# Designing a minibinder for the Spo0A C-terminal domain

The surface this binder covers is a helical stretch of the target with a short loop beside it. An exposed phenylalanine sits in the middle, surrounded by arginines, glutamates and small polar side chains. The target is a Pumilibacter protein containing the C-terminal domain of the sporulation initiation factor Spo0A, and the binder is a helical miniprotein of 69 residues. All structures and binding effects here are computed, not measured, and could be mistaken.

Target sequence: MEKQVTRMTVQRLLISLGVTPKSNGYRYLTSAIMIKLEKRPGDVTMLRLCEQLGAENNATAASVERSMRFAIERAYNLNKLSGINDLFNAYVITKSPTLSDFIMYLVEYLDSFYQFDDLRIV

Starting binder: VSDLADRLRRVLAEAPDDPDERDRRLRELLAAEDDVGDDVIEMLSDGIDPEVVVRILESAEREARERAA

Folding the sequences together gives this model.
Amino acid sequence: MEKQVTRMTVQRLLISLGVTPKSNGYRYLTSAIMIKLEKRPGDVTMLRLCEQLGAENNATAASVERSMRFAIERAYNLNKLSGINDLFNAYVITKSPTLSDFIMYLVEYLDSFYQFDDLRIV
Amino acid sequence: VSDLADRLRRVLAEAPDDPDERDRRLRELLAAEDDVGDDVIEMLSDGIDPEVVVRILESAEREARERAA
Repeated sequence: MEKQVTRMTVQRLLISLGVTPKSNGYRYLTSAIMIKLEKRPGDVTMLRLCEQLGAENNATAASVERSMRFAIERAYNLNKLSGINDLFNAYVITKSPTLSDFIMYLVEYLDSFYQFDDLRIV
Repeated sequence: VSDLADRLRRVLAEAPDDPDERDRRLRELLAAEDDVGDDVIEMLSDGIDPEVVVRILESAEREARERAA
């Protein structure tokens, strides 16, 4: 039986990549990734995603997007996003990723490469 | 050129040794930025260049305005 990615799994991954609960974007990114894992690729646009998260959190779509971008940029500037290269065992992060690319990398990892016992990053 | 980045730098350069007073002055400058001010203060506290922070604010604001229009 294939193991299911939980919200806690996503949260632990984000923390390991420098996206921590200090950031408002942390909870938005967690929810965004969970939504993308449930949907087929292309079924949800970034605009629609931010609108949904805004409605659920009494915030504007722009505020949601901005919070997520801040969390990613902070992690990049602290040199924590290179951990994505470790997840793929490949050099995929060469500059600060866009919000869409960041979510895509994590969804792809969790959907294709994740094994429950391998989430530990050493 | 960003006036906000210069104002943030001025607070960081002129701030007293008291981190709480520094953060208070930063929050006053960021009051118009809604609920992202704490994120910005955390980034500045980590030593991230104010220009990086302001670039994100201006980029996201432009994208939001384009979608609303």

The binder's third and fourth helices lie against the target's F70 and its neighbours R66, R69, E73 and R74, with the third also reaching K22 and N24 in the target's loop. Each step makes one or more replacements in the template, meaning the best design so far, and is compared with it.

## Helix 3 and the target's loop

The first step is V36P, and its predicted affinity is lower than the template's. The binder's V36 packs against the target's R66 and F70, whereas the proline variant cannot be placed reliably on the target. Proline lacks a backbone NH and restricts the chain, so it may distort the start of helix 3.

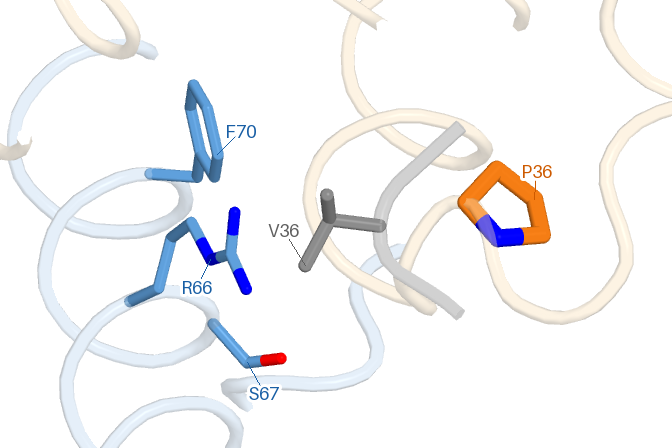
V36P laid onto the template's pose near the target's R66, S67 and F70, with the old side chain gray, the new one orange and target residues blue. The close-ups each come from a single predicted structure, whose polar contacts are dashed; the discussion ignores those that don't recur across predictions.

Next is D39Y, for which the predicted change in binding is a decrease. The binder's D39 hydrogen-bonds to the backbone of the target's N24 and rests against N24 and F70. With tyrosine, the binding arrangement becomes uncertain. A large ring probably cannot stand in for a short carboxylate so close to the loop.

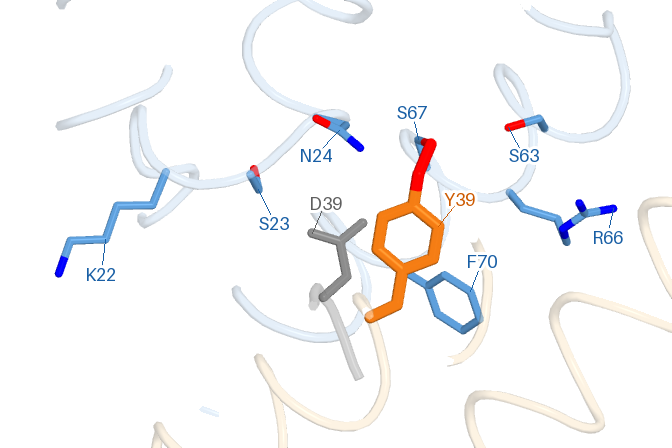
D39Y with the target's K22, S23, N24, S63, R66, S67 and F70.

D39Q is predicted to be detrimental to binding, and again no dependable pose emerges. Glutamine can form hydrogen bonds, but it is longer than aspartate and uncharged. Polarity alone seems insufficient to preserve the link to the target's N24.

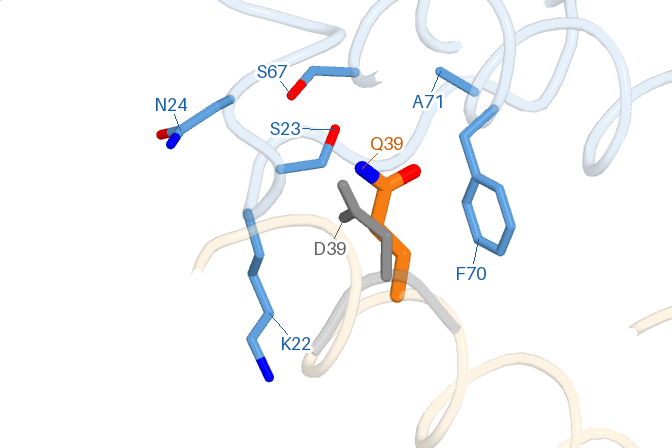
D39Q with the target's K22, S23, N24, S67, F70 and A71.

## Around the target's F70, R74 and K22

Think of M43W/D46P/L57R as a predicted downgrade. In the template, M43 lies against the target's F70, E73 and R74, D46 forms a salt bridge with R74 and touches L78, and L57 meets F70. The variant's placement is unresolved. Added bulk, a proline in a helix and a charge beside the aromatic ring could each hurt, and this step cannot separate them.

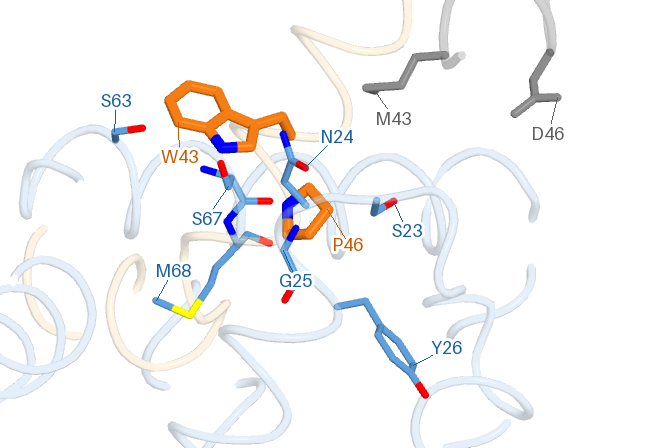
M43W and D46P laid onto the template's pose, with the target's S23, N24, G25, Y26, S63, S67 and M68.

In silico, the affinity of M43S declines relative to the template, and the model finds no convincing way to dock it. Serine is short and polar, so it presumably cannot replace the flexible, greasy chain that spans the target's F70, E73 and R74.

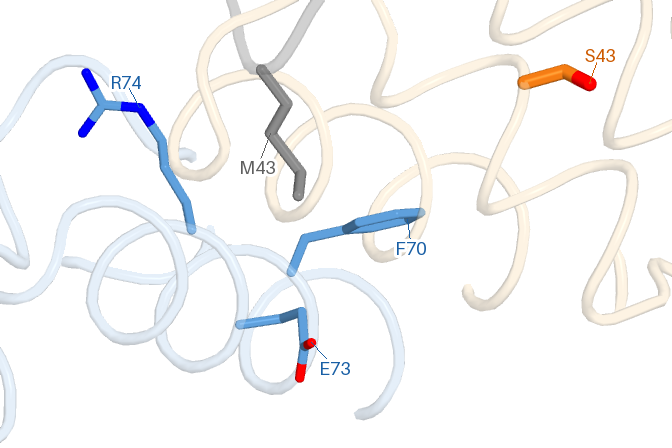
M43S laid onto the template's pose beside the target's F70, E73 and R74.

With E42D in place, the binder is predicted to roughly match the template. Both glutamate and aspartate rest against the target's K22, so the exact length of this acidic side chain seems to matter little. The template keeps E42.

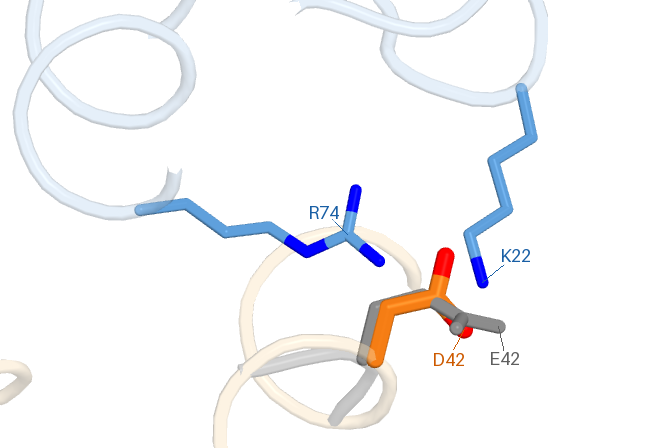
E42D with the target's K22 and R74.

D39L seemingly has lower affinity than the template, going by the prediction, and its position on the target is unclear. Leucine has about the shape of aspartate, but its side chain cannot accept a hydrogen bond from the backbone of the target's N24. Together with tyrosine and glutamine, it suggests that this spot wants both short reach and a carboxylate.

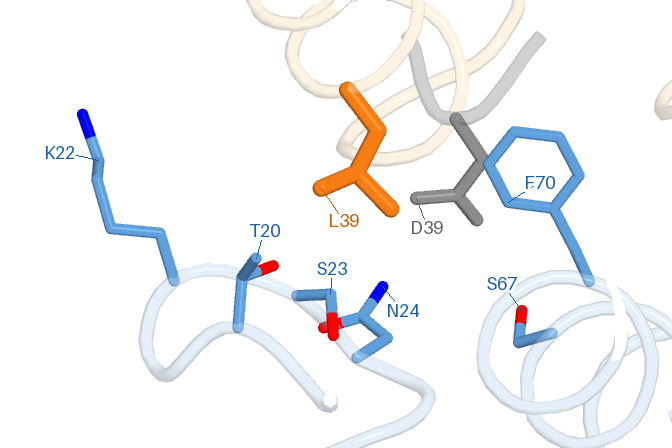
D39L with the target's T20, K22, S23, N24, S67 and F70.

For E42R/D46Q/S59E, computed binding goes down. The original residues respectively touch the target's K22, pair with R74 and hydrogen-bond to R69, while the variant has no trustworthy pose. Swapping two acids for a basic and a neutral residue may suit this positive patch poorly, though no single replacement can be blamed.

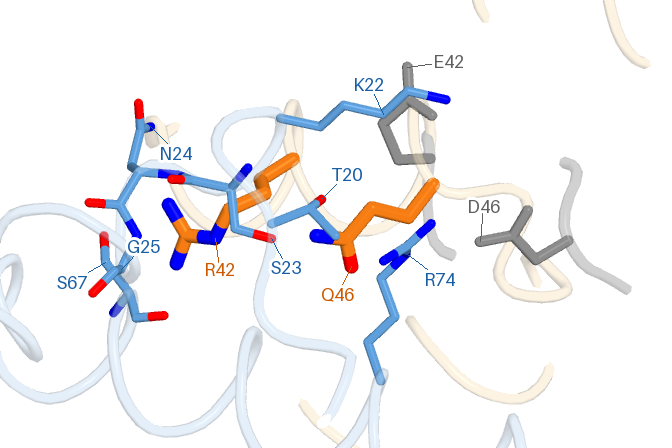
E42R and D46Q laid onto the template's pose, with the target's T20, K22, S23, N24, G25, S67 and R74.

V40L is predicted to be strongly beneficial, and it becomes the template. Like valine, leucine packs on the target's F70, and the binder's A60 now touches that ring too. Leucine reaches further and favors helices more than valine does, so it plausibly lets both helices settle more snugly around the phenylalanine.

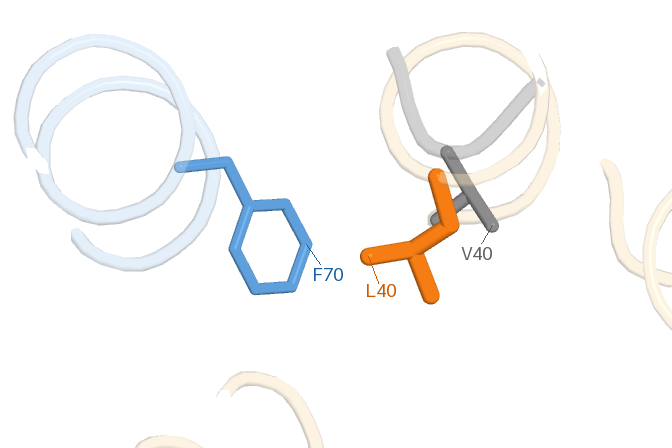
V40L beside the target's F70.

## Along helix 4

L57M counts as a major downgrade in the model. In the current template, L57 only grazes the target's F70, yet methionine leaves the complex without a well-defined arrangement. So slight a contact does not explain the loss. Perhaps the leucine helps hold the binder's own helices in place.

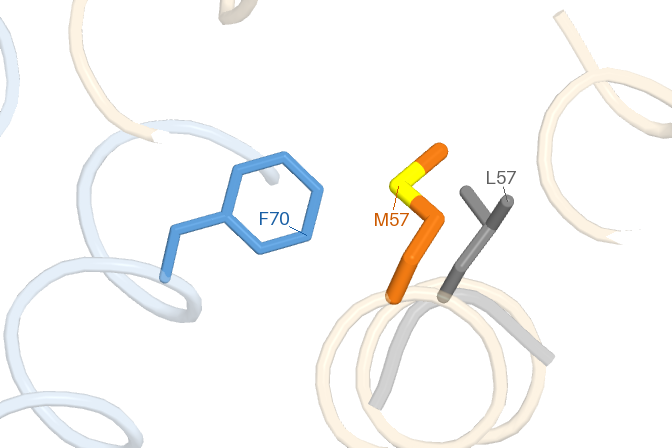
L57M near the target's F70.

The computed affinity of A60W improves over the template, and the tryptophan is carried forward. Alanine touches just the target's R66 and F70. Tryptophan keeps both and extends to A62, E65 and R69. Its broad ring probably fills space that alanine leaves open, lying against the nonpolar stems of the charged side chains.

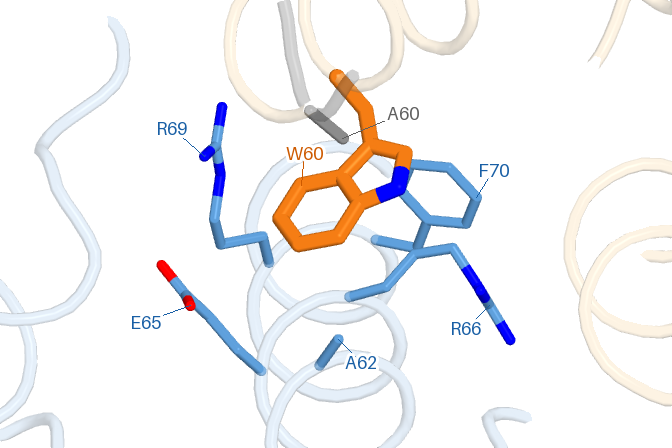
A60W with the target's A62, E65, R66, R69 and F70.

Carrying S59D, the binder is expected to perform about as well as the template. By this stage S59 has no persistent contact with the target, and aspartate makes none either, despite the nearby R69. The binder's W60 loses its packing against that arginine, at little apparent cost. Serine stays.

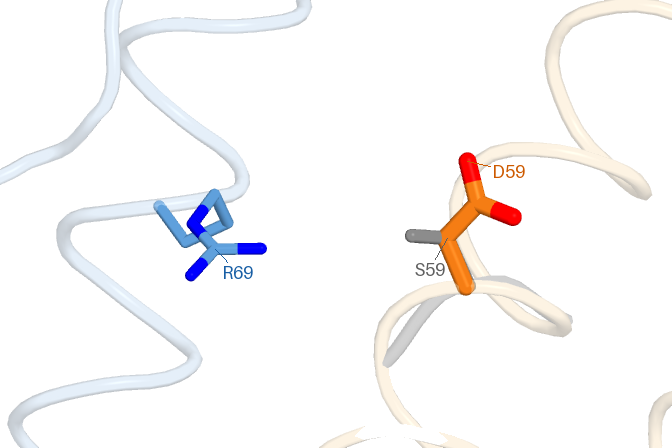
S59D near the target's R69.

## The flanks of helix 3 and the patch around the target's R74

D34G/E42G/S45D has higher predicted affinity than the template and takes its place. Positions 34 and 45 make no lasting target contact before or after. At 42, glutamate's packing on the target's K22 gives way to a hydrogen bond between the glycine backbone and the target's R74. Meanwhile, the binder's D35 loses a hydrogen bond to the target's S63 and a salt bridge with R66. Removing the side chain at 42 may let R74 approach, but the gain belongs to the three replacements together.

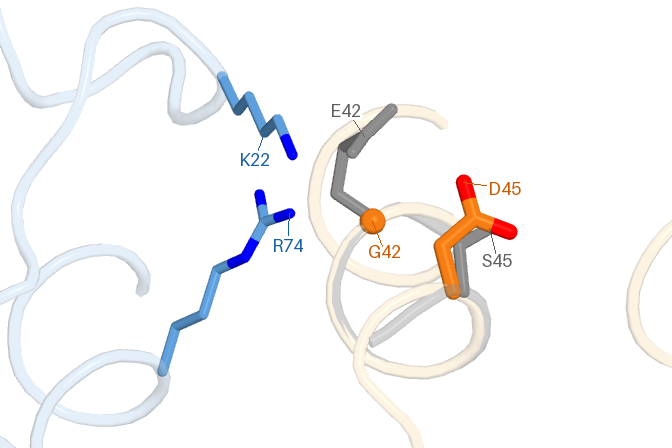
E42G and S45D with the target's K22 and R74.

For I48F, the forecast is a large drop in binding. From the loop between helices 3 and 4, the binder's I48 nestles against the target's R74, N77 and L78. The phenylalanine variant cannot be positioned with any certainty. Both residues are hydrophobic, so the likely problem is the fit of a larger, flat ring.

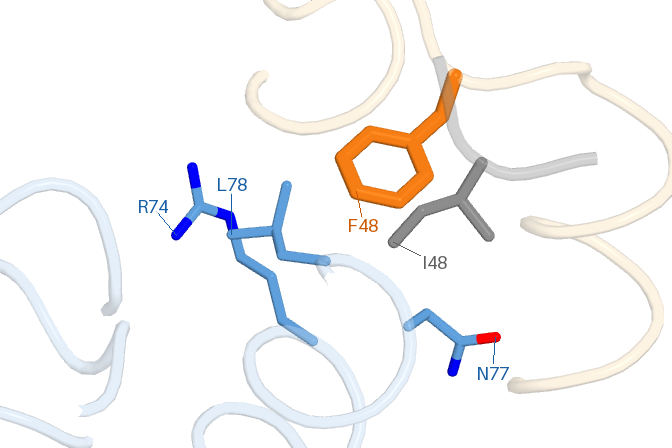
I48F with the target's R74, N77 and L78.

M43R is modelled as highly detrimental. Methionine here packs on the target's F70 and R74, and with arginine the prediction settles on no clear complex. Arginine has the length, but it would bring a positive charge close to R74 and into a largely nonpolar contact.

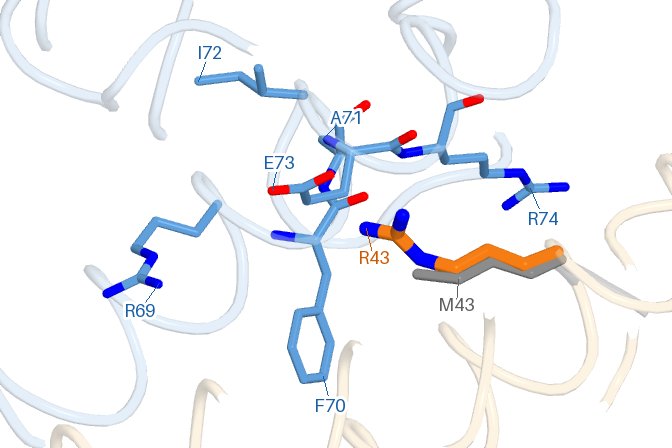
M43R laid onto the template's pose, with the target's R69, F70, A71, I72, E73 and R74.

Think of M43W, now on its own, as a steep predicted downgrade. Tryptophan keeps the contacts with the target's F70 and R74 and adds E73. Elsewhere, the binder's D46 gains a salt bridge with K22, and L57 packs on F70. However, D39 loses its contact with F70, and G42 loses its backbone hydrogen bond to R74. The bulky ring may push helix 3 out of its preferred seat, a reminder that added contacts need not mean a better fit.

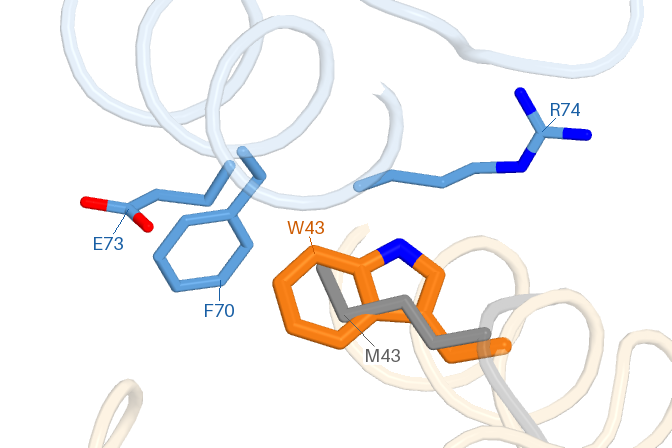
M43W with the target's F70, E73 and R74.

## What this target wants

The best design is D34G/V40L/E42G/S45D/A60W. It is predicted to bind far better than the starting binder, and its interface is modelled with confidence.

Final binder: VSDLADRLRRVLAEAPDDPDERDRRLRELLAAEGDVGDDLIGMLDDGIDPEVVVRILESWEREARERAA

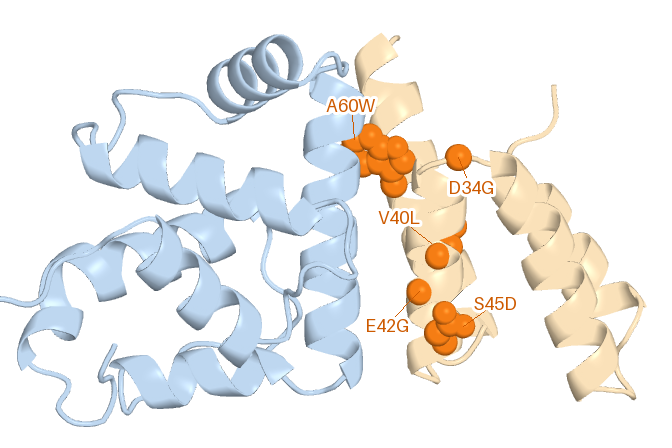
The final complex, with the target pale blue, the binder pale orange and side chains that differ from the start as orange spheres.

The predictions favor a close hydrophobic fit around the target's F70, supplied by the binder's L40, M43, I56 and W60. Extra size helps at 40, with leucine, and at 60, where a broad aromatic ring covers the target from A62 to F70. Position 43 prefers slender, nonpolar methionine to anything smaller, charged or bulkier that was tried. At the edge, position 48 favors a compact aliphatic residue against the target's R74, N77 and L78.

Polar contacts frame this core. Aspartate is the preferred residue at 39, where it hydrogen-bonds to the target's N24. The binder's D46, E63 and R67 form salt bridges with the target's R74, R69 and E65 respectively, though none was tested alone. Glycine at 42 offers its backbone to the target's R74 and is favored in combination with G34 and D45, while position 59 accepts either serine or aspartate.

The models argue against proline at 36, an aromatic ring at 48, and any of the tested replacements for D39 or M43. They also favor leaving L57 alone, even though it hardly touches the target.